The target was glycine cleavage system H protein: MTTMYTPDHEWINIEDHEAATVGITLHAQDALGDVVFVDLPEVGRSFKKGEVAGVVESVKAAADIYMPVSGEVVEVNEALRADPSLANSDPLGNGWFFKVHVADMAEFEQLMDGPAYDVLVKNG

The starting nanobody, numbered sequentially along its chain, was: QWQLVESGGGLVQAGGSLRLSCTASGFTVSDKLMAWYRQTAGNEREWVAFITPDGETGYAKSVKGRFTISRDNAKNTVYLQMNSLKPEDTAVYYCATQNDTRTVIHPNLYWGQGTPVTVSS

This is the structural model for those sequences.
Amino acid sequence: MTTMYTPDHEWINIEDHEAATVGITLHAQDALGDVVFVDLPEVGRSFKKGEVAGVVESVKAAADIYMPVSGEVVEVNEALRADPSLANSDPLGNGWFFKVHVADMAEFEQLMDGPAYDVLVKNG
Amino acid sequence: QWQLVESGGGLVQAGGSLRLSCTASGFTVSDKLMAWYRQTAGNEREWVAFITPDGETGYAKSVKGRFTISRDNAKNTVYLQMNSLKPEDTAVYYCATQNDTRTVIHPNLYWGQGTPVTVSS
């Protein structure tokens, strides 16, 4: 199990040959405030790294969710669509956004690891 | 007016070294998170390294142990020392910093013009 991070505060996690799971970090949900709406990508659509894959909307802001790595969306979190507050209450668990079949594992390995991300948010 | 000017790129053989420089004007480099990114044709820019105001550093896995980011506050300059270069390090290298006018979660990055690096096999 390996979790990597983007400077846009997305996390992406891969467990044992599974599709990668994508969500927003504790820092992101704290900065956004109460999430009231999510726009998740269509299952079956492919994205390039850095392309907008979704939108999260809170009471004080809307923000794009960028695709951390190139790949095809294979699942979206319907529970999150029905209850956007999961992004606040459990952002690293049940508040996940979508799952991706990763096209290029080199892109995943080039992301920030936990220690690097922790330094980034401590100074941000 | 902020300005970032990269220099030091060029052609080098695999196994060689280069030192990139990024000189800033309009702000003090030690007050900002400074970063290096790189870009190959047809791809998005990818993160390489950063240095924080406190002097803490972070590196992408592909360059850790080979590249070192540093700064010289007297010259208002950030460096990227690149050792043990490989053909896959071939890219345009960009110096970047976070602009103070950013969204709630997304950094607004300010970029230099880039300096090309070619590593031949």

Every effect below comes from comparing modelled interfaces, so structures and outcomes alike were computed, not measured.

## Step 1: V104P

In the binder's CDR3 loop, V104 rested against the target's A31, L32 and A61. Proline there gave a predicted gain and became the incumbent, the design to beat. It kept the same partners, so the benefit may have come from stiffening the loop.

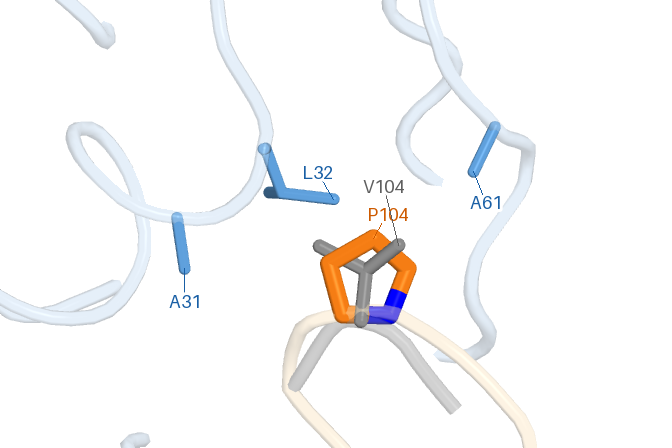
V104P beside target A31, L32 and A61, with the old side chain gray, the new one orange and target residues blue. These views use one predicted model apiece and draw its polar contacts as dashes; some don't hold up in repeat predictions, and the text doesn't count them.

## Step 2: G58A

G58, in CDR2, only grazed the target's helical A116. Alanine was predicted to bind better and was kept. Its methyl group settled against A116, probably filling a small gap, and binder W47 replaced F50 as another partner of that residue.

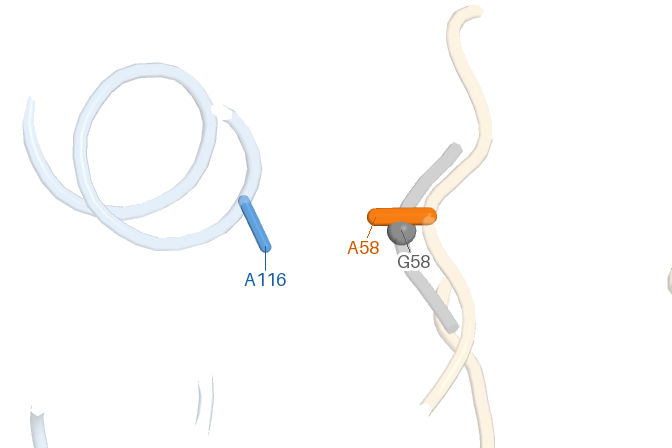
G58A with target A116.

## Step 3: P107I

CDR3's P107 made marginal contact with target P7 and D8. The calculation disfavored isoleucine, and proline stayed. The new side chain merely brushed D8, so it may have sacrificed rigidity for no extra packing.

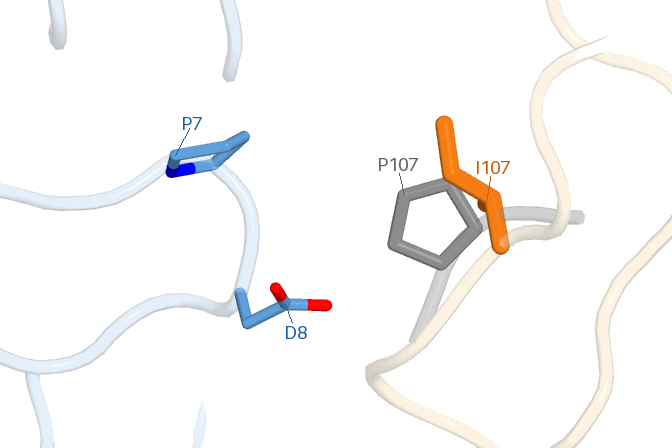
P107I near target P7 and D8.

## Step 4: T52I and R102P

T52 in CDR2 touched target N123, while R102 in CDR3 hydrogen-bonded to target Y66. Predicted affinity increased, and both mutations were carried forward. I52 reached target V119 as well as N123, whereas P102 had no stable partner. Added nonpolar contact or a stiffer loop could have outweighed the lost bond, but neither mutation was tested alone.

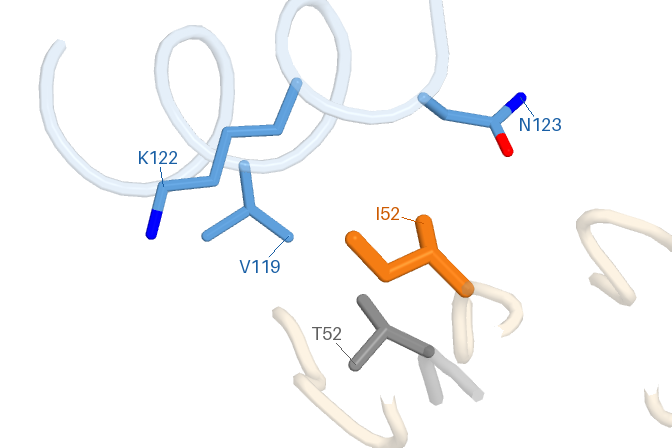
T52I with target V119, K122 and N123.

## Step 5: P104V and H106N

P104 lay against target A31 and A61. Nearby in CDR3, H106 contacted target D8 and Y66 and hydrogen-bonded to D8 and the target backbone at D64. The pair brought a predicted loss and was dropped. V104 held no consistent contact, and N106 retained only the backbone bond. Either could have contributed.

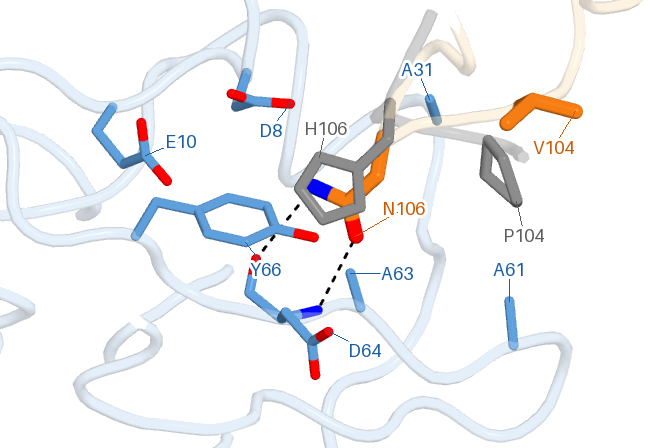
P104V and H106N among target D8, A31, A61, D64 and Y66.

## Step 6: F50M and I105L

CDR2's F50 covered target M112, V119 and L120, and CDR3's I105 sat among target A28, L32 and A63. Predicted binding was about the same, so the incumbent stood. Both replacements kept those partners, suggesting that these patches accept other sizeable hydrophobic groups, although opposing effects could have cancelled.

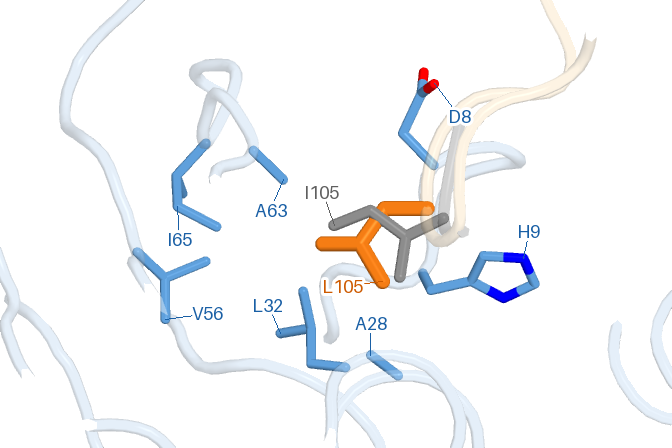
I105L amid target residues including A28, L32 and A63.

## Step 7: F50I

This time F50, on target M112, V119 and L120, changed alone. Isoleucine was favored by the calculation and joined the incumbent. It gave up M112, but binder W47 gained a hydrogen bond to the backbone of target Q110, and binder A58 reached V119. Removing the bulky ring may have let these neighbors sit closer.

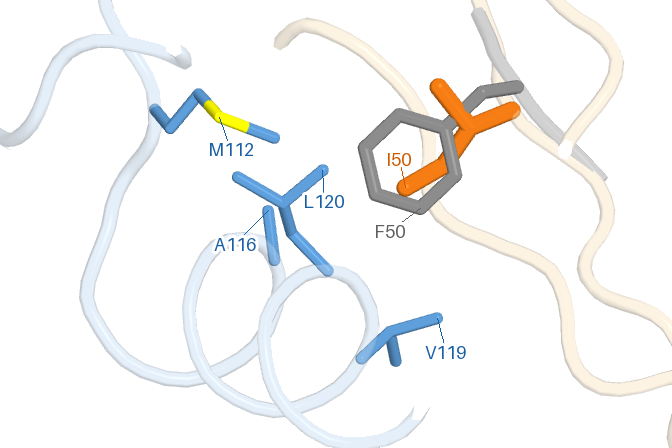
F50I with target M112, A116, V119 and L120.

## Step 8: I105A

I105 occupied the nonpolar patch formed by target A28, L32 and A63. Trimming it to alanine caused a large predicted loss, and the mutation was discarded. A105 had no lasting contact, binder P104 lost target A61, and binder H106 exchanged its hydrogen bonds to target D8 and D64 for one to Y66. Isoleucine apparently anchored the surrounding loop.

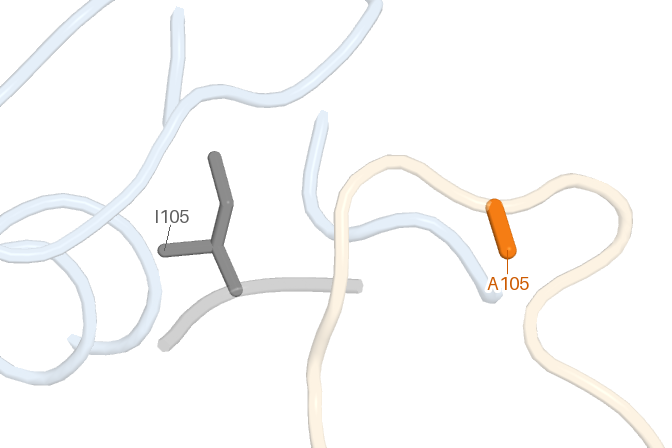
I105A, with the old binder laid onto the new pose and no target residue near enough to draw.

## Step 9: I50F and H106N

I50 leaned on target V119 and L120, and H106 engaged target D8, D64 and Y66. The variant was predicted to bind worse and was set aside. N106 kept both hydrogen bonds. F50 regained target M112, but the binder's W47 and A58 contacts from step 7 disappeared, so the returning ring might explain the result by itself.

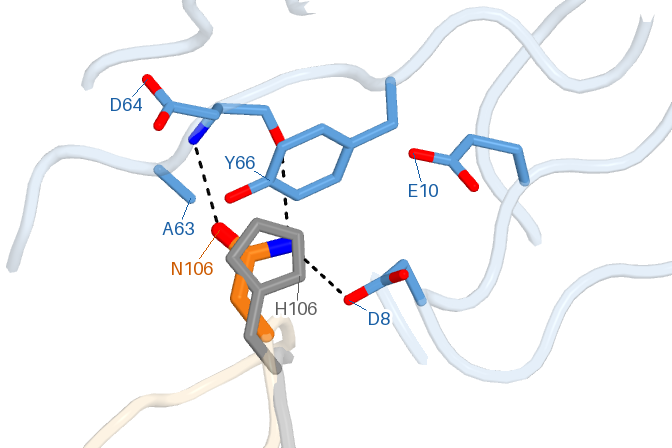
H106N with target D8, E10, A63, D64 and Y66.

## Step 10: P104D

P104 met two target alanines, A31 and A61. With aspartate, predicted affinity decreased, so proline remained. D104 found no steady partner. A charged group probably suited those methyl groups poorly and, like valine, lacked proline's backbone constraint.

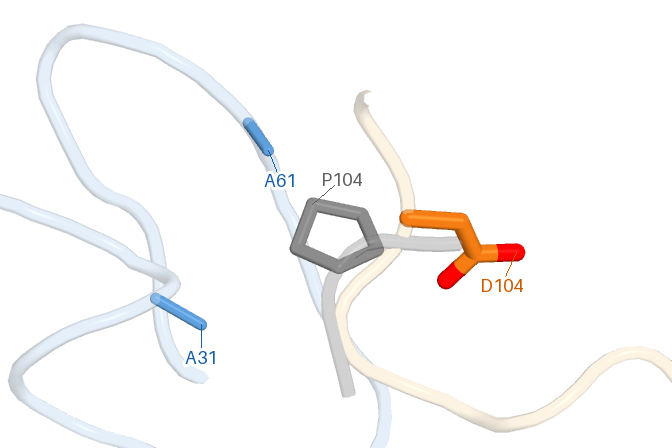
P104D beside target A31 and A61.

## Step 11: L33Y and H106N

L33 in CDR1 touched target N123, while H106 bridged target D8, D64 and Y66. The calculation strongly disfavored the combination, and neither mutation was kept. Y33 contacted target L120 instead, and N106 only skimmed its site. The larger tyrosine may have shifted the binder, but the two effects could not be separated.

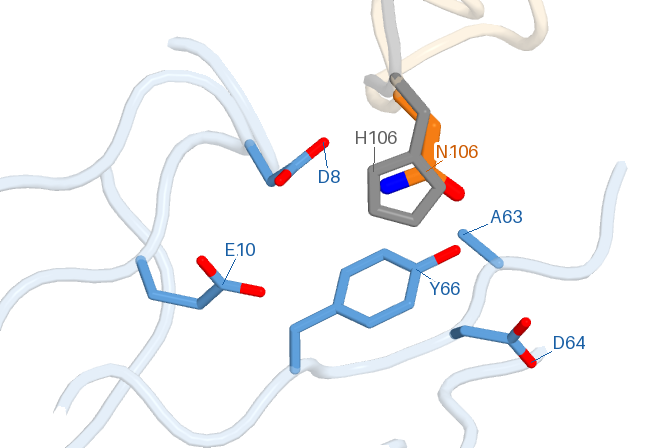
H106N near target residues including D8, D64 and Y66.

## Step 12: T57V

CDR2's T57 had only glancing contact with target V119. Valine left predicted affinity essentially unchanged and was not adopted. It was just as peripheral, which likely explains why swapping a hydroxyl for a methyl mattered little.

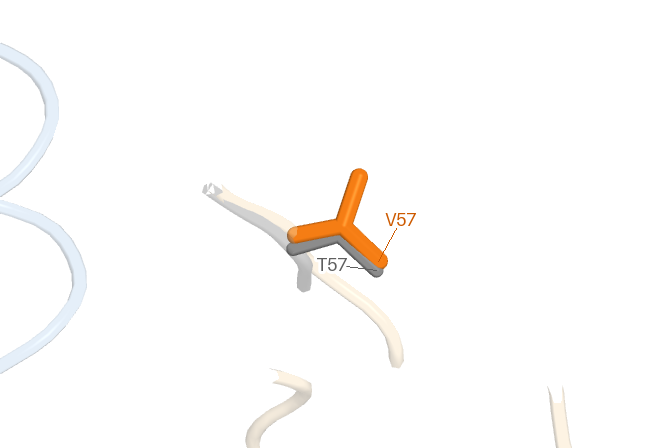
T57V, with no target residue close enough to show.

## Step 13: A58Y

A58 was tucked against target A116 and V119. The tyrosine variant was predicted to bind far worse and was rejected. It could not be placed reliably on the target, leaving no contacts to interpret. Most plausibly, the ring was too big for the space.

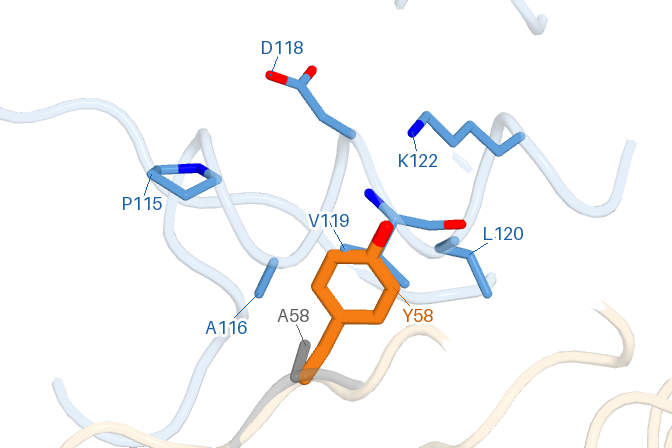
A58Y laid onto the earlier design's pose, with target residues including A116, V119 and L120.

## Step 14: I105T

I105, nestled among target A28, L32 and A63, became threonine, which is also branched but smaller and polar. Predicted affinity decreased sharply, and isoleucine stayed. T105 reached only A63. As with alanine, this suggested that the patch needed more hydrophobic bulk.

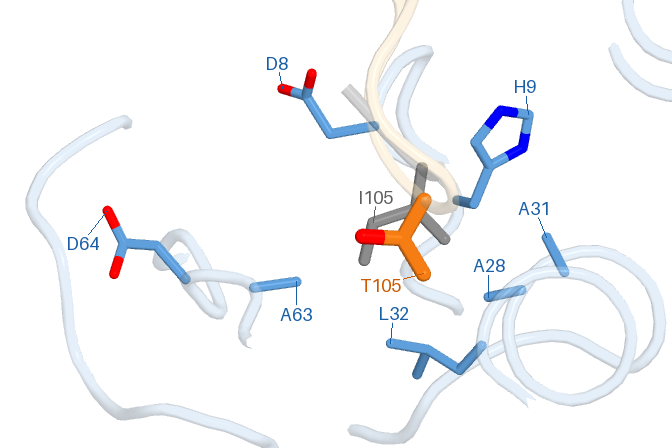
I105T among target residues including A28, L32 and A63.

## Step 15: A58V and Q98T

A58 abutted target A116 and V119, while CDR3's Q98 hardly reached target N123. A large predicted loss left the incumbent in place. T98 had no persistent contact. V58 kept both partners, but binder W47 lost A116, and binder I50 lost target V119 and L120, despite new contacts elsewhere. Valine may have propped the surfaces apart, though Q98T could share the blame.

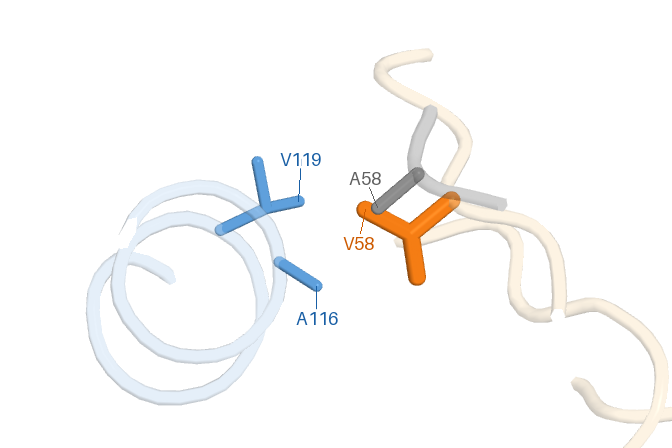
A58V with target A116 and V119.

## Step 16: A58G

This mutation removed the methyl group through which A58 met target A116 and V119. Glycine was heavily disfavored by the calculation, so alanine was retained. G58 made no stable contact, supporting the idea from step 2 that the methyl filled a gap.

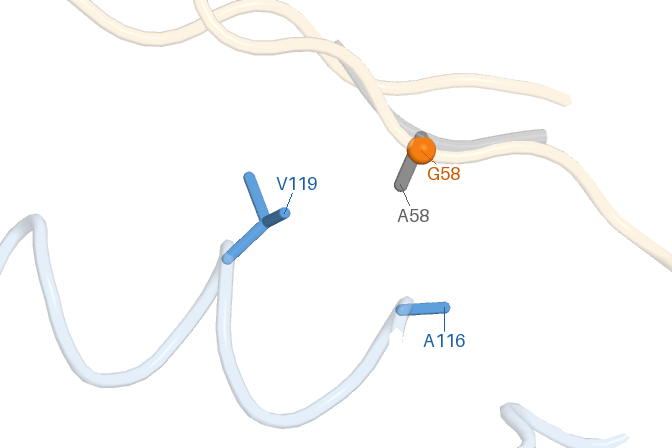
A58G beside target A116 and V119.

## Step 17: E56D

E56 in CDR2 lay along target K122 and formed a salt bridge with it. Aspartate was predicted to bind about equally well, and the incumbent held. D56 preserved both interactions, so the flexible lysine could presumably accommodate either length of acid.

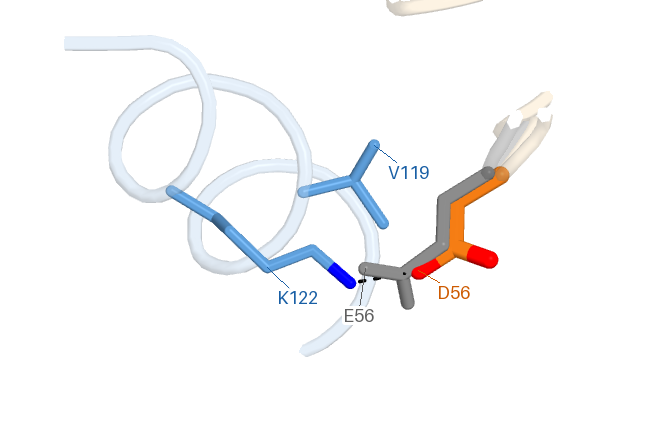
E56D with target V119 and K122.

## What this target wants

The best design combined F50I, T52I, G58A, R102P and V104P, and was predicted to bind far better than the start: QWQLVESGGGLVQAGGSLRLSCTASGFTVSDKLMAWYRQTAGNEREWVAIIIPDGETAYAKSVKGRFTISRDNAKNTVYLQMNSLKPEDTAVYYCATQNDTPTPIHPNLYWGQGTPVTVSS

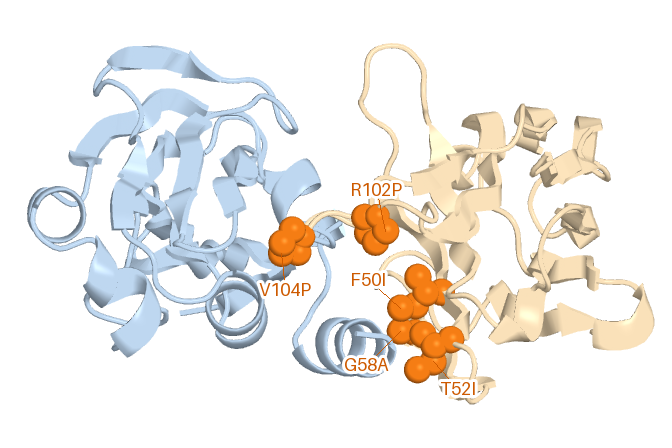
The final complex, with the target pale blue, the binder pale orange and side chains that differ from the start as orange spheres.

The predictions favor a binder that holds two largely nonpolar patches. At the first, CDR3 needs a substantial hydrophobic side chain at 105 against target A28, L32 and A63. Isoleucine served, and leucine was tolerated alongside F50M. Proline is preferred at 104, beside target A31 and A61. Binder H106 adds hydrogen bonds to target D8 and D64. Every variant with asparagine there was disfavored, though each also carried another mutation.

At the second patch, the target helix from A116 to N123, the predictions favor a close fit from CDR2: alanine at 58, and isoleucine over phenylalanine at 50. Either acid at 56 can pair with target K122, while binder I52 and P102 are supported only as a pair. The binder's framework residues E46 and W47 extend the interface to target Q110, with W47 also covering L111, M112 and A116.

The calculations argue against small or polar residues at binder position 105, valine or aspartate at 104, and glycine, tyrosine or possibly even valine at 58.